Nanobody recognition of a DUF2147 domain-containing protein

The target is a DUF2147 domain-containing protein. Its site consists of several strands and adjoining loops, and the binder is a nanobody of 122 residues.

Target sequence: MKLFAKTTLAVAGISLASMAFAADPLANTTWQTYDEGKPKGVVKITESNGVLTGKLISTVSEKGQKHVGMTIISGLKADGNGKYSGGKITDPEKNKTYKLTANLNGSNLDLKGHLGPFSRSQTWKKK

Starting nanobody: EVQLVESGGRLVRTGGSLRLSCAASGRITSDYALGWFRQAPGKEREVVAAIFLRDGRLWHADFVKGRFTISRDNAKNTVYLQMNSLKPEDTAVYYCAAVDLKRGSPILEFYWGQGTQVTVSS

Predicted starting complex, target first:
Amino acid sequence: MKLFAKTTLAVAGISLASMAFAADPLANTTWQTYDEGKPKGVVKITESNGVLTGKLISTVSEKGQKHVGMTIISGLKADGNGKYSGGKITDPEKNKTYKLTANLNGSNLDLKGHLGPFSRSQTWKKK
Amino acid sequence: EVQLVESGGRLVRTGGSLRLSCAASGRITSDYALGWFRQAPGKEREVVAAIFLRDGRLWHADFVKGRFTISRDNAKNTVYLQMNSLKPEDTAVYYCAAVDLKRGSPILEFYWGQGTQVTVSS
Repeated sequence: MKLFAKTTLAVAGISLASMAFAADPLANTTWQTYDEGKPKGVVKITESNGVLTGKLISTVSEKGQKHVGMTIISGLKADGNGKYSGGKITDPEKNKTYKLTANLNGSNLDLKGHLGPFSRSQTWKKK
Repeated sequence: EVQLVESGGRLVRTGGSLRLSCAASGRITSDYALGWFRQAPGKEREVVAAIFLRDGRLWHADFVKGRFTISRDNAKNTVYLQMNSLKPEDTAVYYCAAVDLKRGSPILEFYWGQGTQVTVSS
């Protein structure tokens, strides 16, 4: 019965294609942020169509509570080997945005903001 | 806290020269960078030049390369912008800026001066 084998192969091909996309290691992860060495906020990172987005889900700042739910990381894309680029980070207080690169090393996410020749970094810890 | 006060902006002719000064006060460590930005009418503020205090590295935007030079007098805590071969396109408010590069945040929060007006006439 070789006819049913060809029909099975076509269905199997569709199933294999659906398994081709593994989630990025940052997808559906949660990160502790810091201010002057002290825990400040928590950011959840999600992925859609190869783009990583980070939302502020909690903060210790009473003033910052109004920004909970705000997207603070946008447009970030994987470059391979734990490196990420093409993104932006937003200061929710001043509504200012900076170019963002990141490097994932285990439970550490090394974030770097850029403006012209200036750059500044923070390491977030996985929660 | 850091305070920055610019001076030296004035009207100059095309081809002329001008030196801007920025008096810096407060706690500025070797982890800081200092710089000059400018903002022309109807345009976004843009970085012109920077000095990185840890290693003394200088940076100049391509649009001013060879014409403008940033420098610093450590003894007076003063930053300068020497502007030569001025063009009408250099007309802008010039801002001195400072940022602590070691403070652990990817958000680049600058200290700003009040600005000094440079006008280049034809």

None of these binders has been made or assayed; all structures and binding effects are predictions. Numbering runs sequentially along each chain and follows no antibody scheme.

At the start, binder A33, F37, V47, A50, F52, W59, V99 and F110 gather around target L115, P117 and F118. The binder's third variable loop, CDR3, runs along target R120 to Q122 and reaches I89 and Y98. Each candidate modifies the working design, the best so far. Changes always refer to binder residues.

F52N+L108N ranks far worse than the starting design. Binder F52 lies against target P117 and F118, while L108 nestles among target Y98, H114, L115 and F118 to R120. The candidate has no reliable pose. Polar amides probably suit these largely nonpolar surroundings poorly, though their effects cannot be separated.

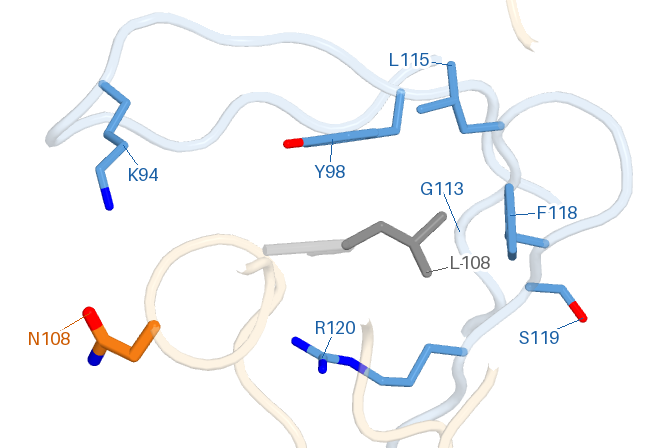
L108N laid onto the earlier pose, with the old side chain gray, the new one orange, and target residues including Y98, L115 and F118 blue. In every panel, a dashed line is a polar contact in that particular model; the text goes by what most predictions agree on, which may be fewer bonds.

W59V+I107K comes out far behind in the prediction. Valine replaces the broad ring resting on target P117, and lysine brings a charge where isoleucine meets target I89, D91 and Y98. Lost hydrophobic packing is a plausible cause, but the new complex is too uncertain to inspect.

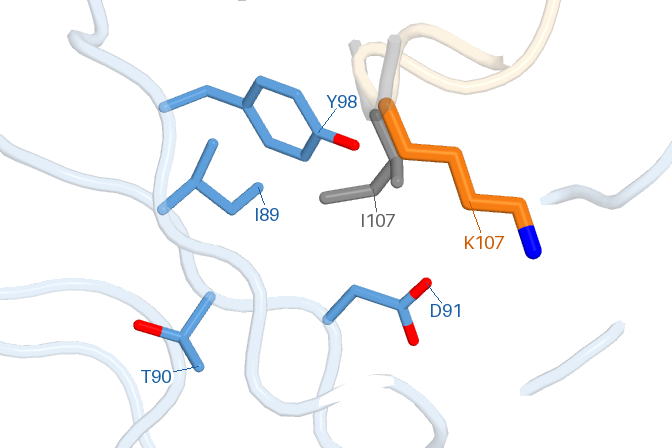
I107K beside target I89, T90, D91 and Y98.

The calculation strongly disfavors D100Y+L101E. Binder D100 has a backbone hydrogen bond to target R120, whereas tyrosine finds no lasting partner. Position 101 only grazes the target either way. The pose shifts, and binder R103 loses its hold on target E36 and R120, suggesting a disturbance that spreads along the loop.

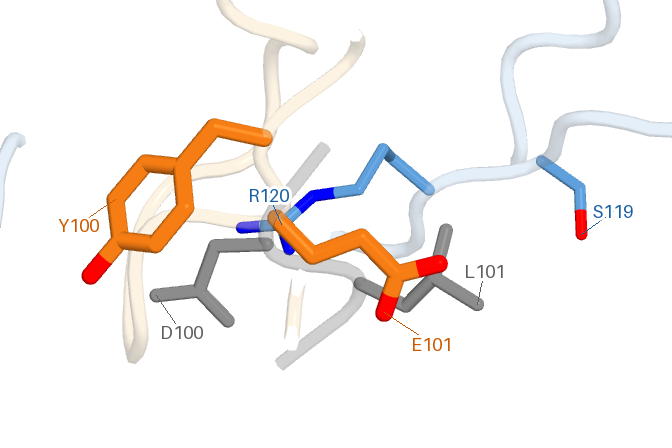
D100Y+L101E with target S119 and R120.

R103G+S105I ranks far worse. Glycine keeps the backbone bond to target R120 but gives up arginine's salt bridges with target D35 and E36. Isoleucine merely brushes the surface where serine has backbone bonds to target R120 and S121, and binder D100 also lets go of R120.

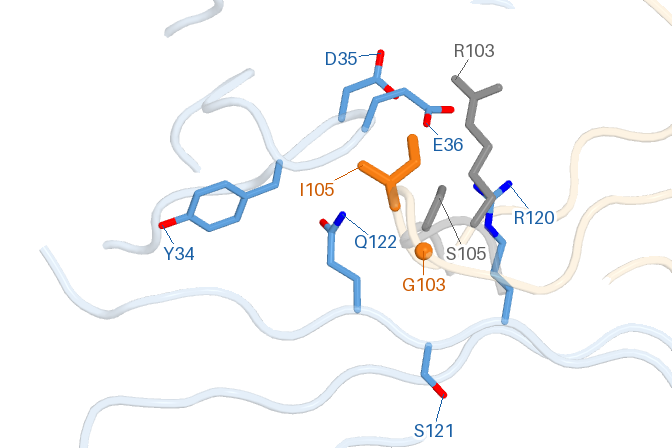
R103G+S105I near target D35, E36, R120 and S121.

S105G comes out ahead and becomes the working design. Glycine retains the backbone bond to target R120, and binder I107 gains contact with target T90, although backbone bonds to target S121 and Q122 disappear. Added flexibility may help this version of the loop settle, but the contacts do not clearly explain the gain.

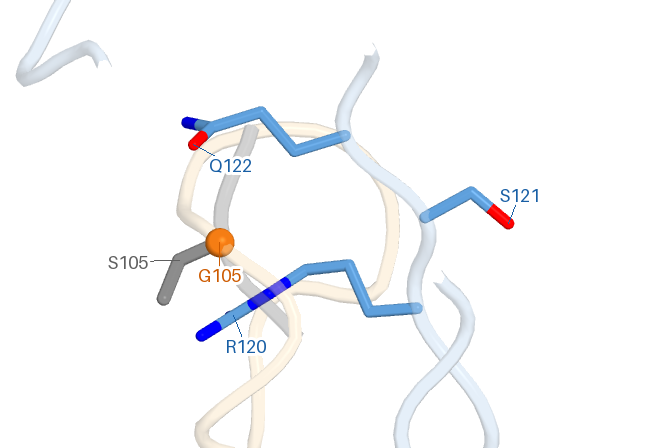
S105G alongside target R120, S121 and Q122.

With D100E+G105A, the design falls far behind. Both positions lose their backbone bonds to target R120, and binder I107 leaves target I89 and T90. New hydrogen bonds to target S121 and T123 apparently do not compensate. Each change adds just one carbon, so the loop seems sensitive to small differences in shape.

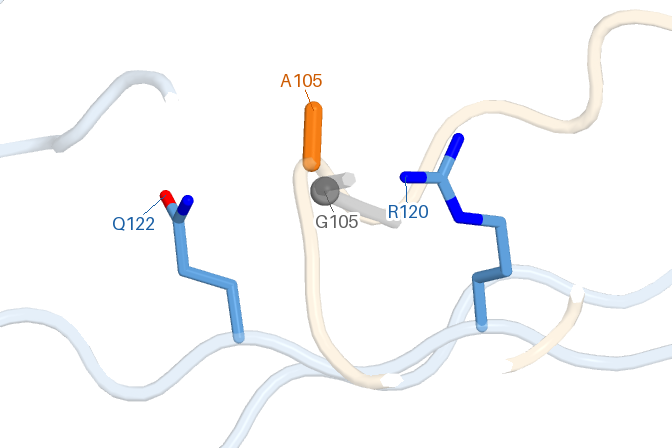
G105A with target R120 and Q122.

L108F ranks worse. Phenylalanine keeps leucine's contacts, including the backbone bond to target Y98, and also reaches target G113, while binder I107 loses target T90. The larger ring may fit at the cost of nudging its neighbor; touching more of the target need not improve a design.

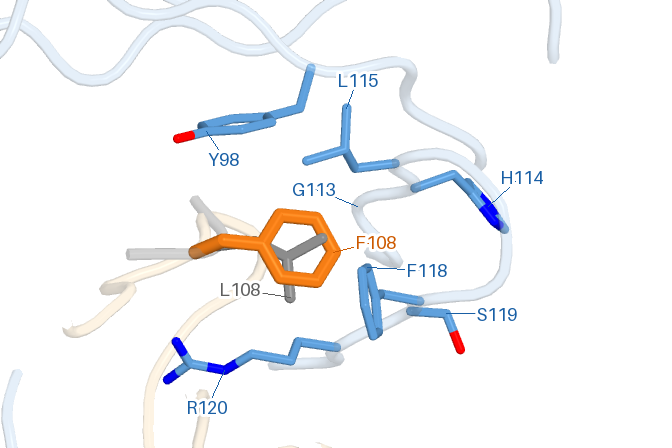
L108F among target Y98, G113, L115 and F118.

K102R+I107Y is favored by the calculation, and both changes carry forward. Arginine makes a backbone bond to target R120, which lysine scarcely reaches. Tyrosine keeps isoleucine's contacts with target I89, T90, D91 and Y98, offering a broad ring with a polar tip that may suit this mixed surface. Binder E109 also gains a salt bridge with target K94. Neither change can be credited alone.

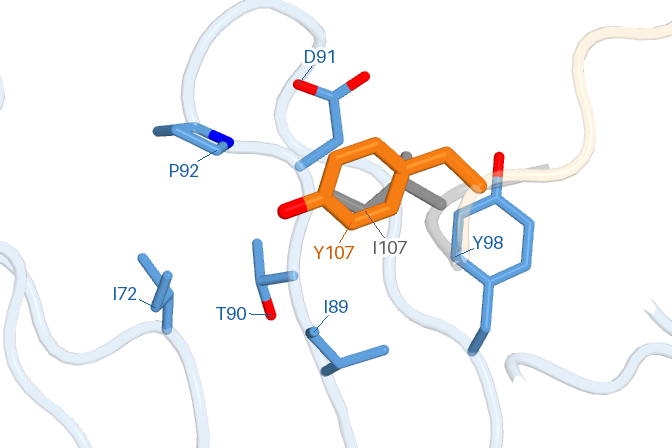
I107Y beside target I89, T90, D91 and Y98.

P106E+E109T ranks far worse than this new working design. Proline rests on target I89 and Q122; glutamate leaves I89 and pairs with target K40, but also approaches the like charge of target D35. Threonine at 109 escapes a similar repulsion from target D91, yet forfeits the salt bridge to target K94.

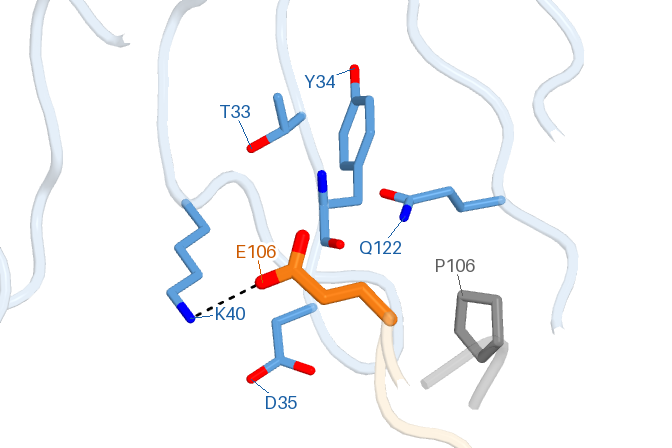
P106E near target D35, K40 and Q122, with the old binder laid onto the new pose.

On its own, P106H is strongly disfavored. Histidine stays against target Q122 and hydrogen-bonds to the backbone of target Y34 and S121, but no longer meets target I89. Proline's compact nonpolar ring and constrained backbone probably matter more than the added polar contacts.

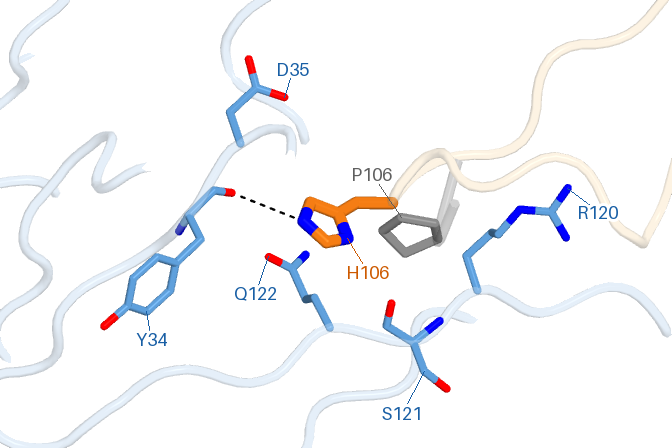
P106H near target Y34, S121 and Q122, with the old binder superposed on the new pose.

R103D+Y107S comes out far behind. In the working design, binder R103 now forms a salt bridge with target D110 and a hydrogen bond to target T123, and aspartate keeps neither. Serine bonds to target D91 but is too small to cover the patch beneath tyrosine. Either the charge reversal or the lost packing could be responsible.

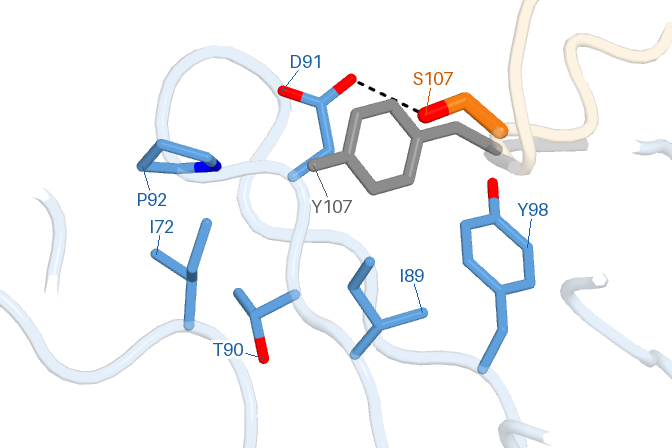
Y107S with target I89, T90, D91 and Y98.

F52L+E109Y ranks far worse, and the prediction yields no dependable pose. Leucine removes an aromatic face from target P117 and F118, while tyrosine removes the charge that pairs with target K94. Which loss matters more remains unresolved.

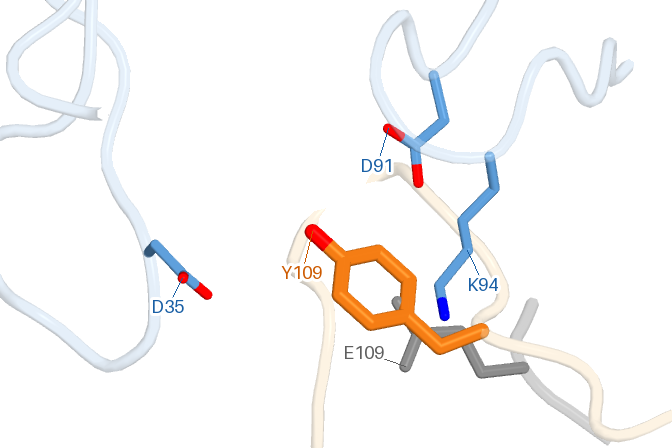
E109Y with target D35, D91 and K94.

The calculation heavily disfavors P106Y+L108D. As the pose shifts, aspartate abandons leucine's pocket for a salt bridge with target K94. Tyrosine leaves proline's partners for target Y98, G113 and R120. The cost of burying a carboxylate plausibly contributes to this rearrangement.

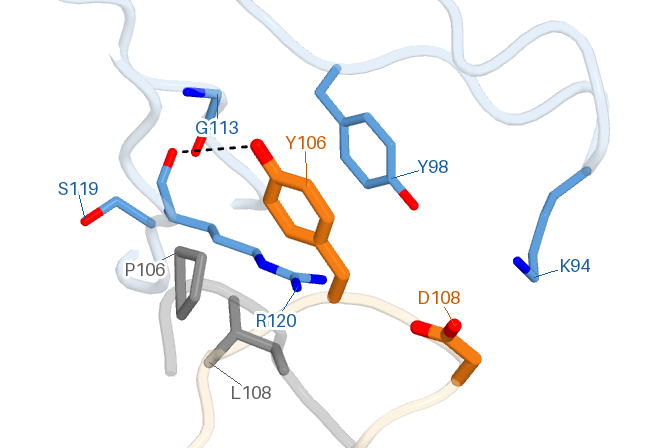
P106Y+L108D near target K94, Y98 and R120, with the old binder laid onto the new pose.

Y107N+L108V falls far behind, again in an altered pose. Asparagine meets target E36 in place of the patch around target I89. Valine has only a backbone bond to target R120, without leucine's extensive packing. Together, the smaller side chains seem unable to seat this part of CDR3.

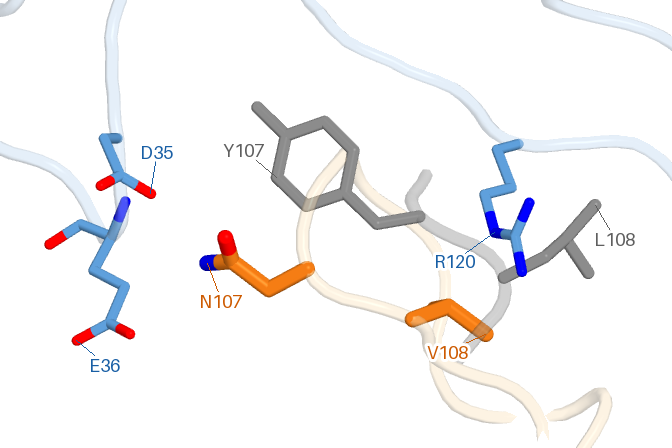
Y107N+L108V near target D35, E36 and R120, with the old binder superposed on the new pose.

R103P+G105S ranks better and becomes the working design. Proline gives up arginine's bonds to target D110 and T123 and only skims target S121. The restored serine keeps glycine's backbone pairing with S121 and adds packing against target R120. Proline may steady the loop, and because glycine is preferred at 105 in the starting background, the best residue there may depend on its neighbors. Neither change is isolated here.

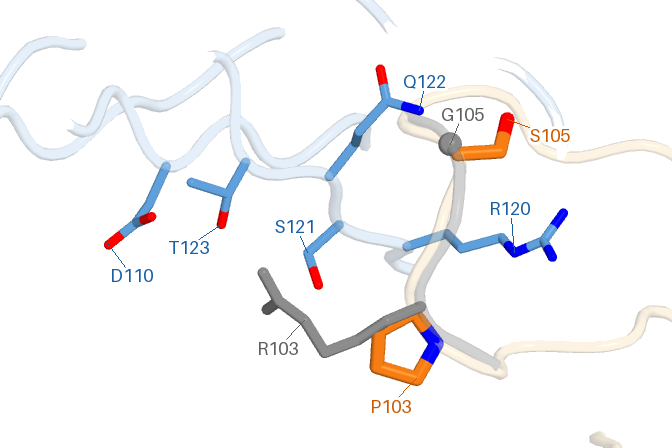
R103P+G105S with target D110, R120, S121 and T123.

F52Y+L101F comes out far behind in the prediction. Tyrosine trades packing on target P117 for a hydrogen bond to its backbone. Binder F101 reaches target F118, unlike the leucine it replaces, while binder V47 loses that contact. The added bulk may upset the fit around F118.

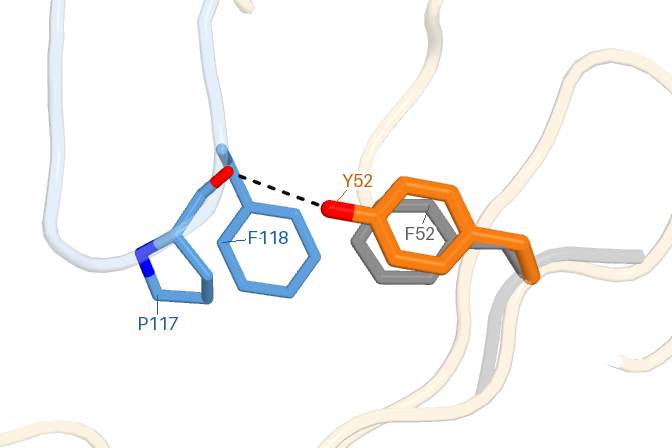
F52Y beside target P117 and F118, with the old binder laid onto the new pose.

The best design overall differs from the start by K102R+R103P+I107Y, with position 105 back at serine. It ranks far better than the start, and its interface is predicted with confidence.

Final nanobody: EVQLVESGGRLVRTGGSLRLSCAASGRITSDYALGWFRQAPGKEREVVAAIFLRDGRLWHADFVKGRFTISRDNAKNTVYLQMNSLKPEDTAVYYCAAVDLRPGSPYLEFYWGQGTQVTVSS

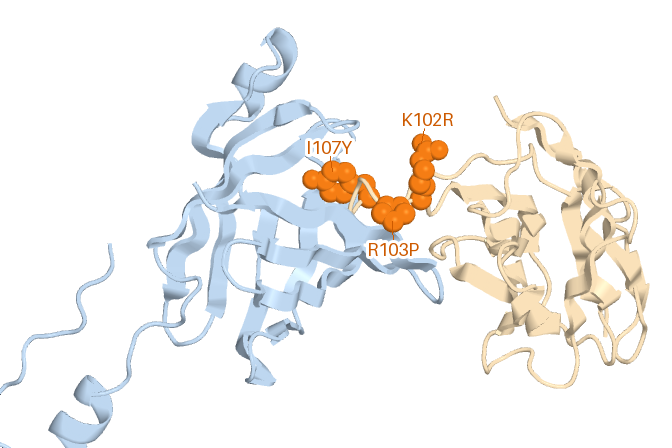
The whole final complex, with the target pale blue, the binder pale orange, and side chains that differ from the start as orange spheres.

The predictions favor a binder that surrounds target L115, P117 and F118 with nonpolar side chains, including the aromatic F37, F52, W59 and F110. Binder positions 106 to 108 supply the adjoining packing: compact proline against target I89, a large side chain such as tyrosine across target I89 to D91 and Y98, and leucine, in preference to phenylalanine, among target Y98, L115 and F118.

Along target R120 to Q122, the favored CDR3 relies mainly on backbone hydrogen bonds, with D100, R102, P103 and small residues at 104 and 105. Binder E109 pairs with target K94, whereas a salt bridge from position 103 is dispensable. Although much of the evidence comes from paired changes, the calculations argue against replacing P106, placing small polar or charged residues at 107 or 108, and enlarging 100 or putting bulk at 105. Candidates that gain polar contacts while surrendering this nonpolar packing consistently rank worse.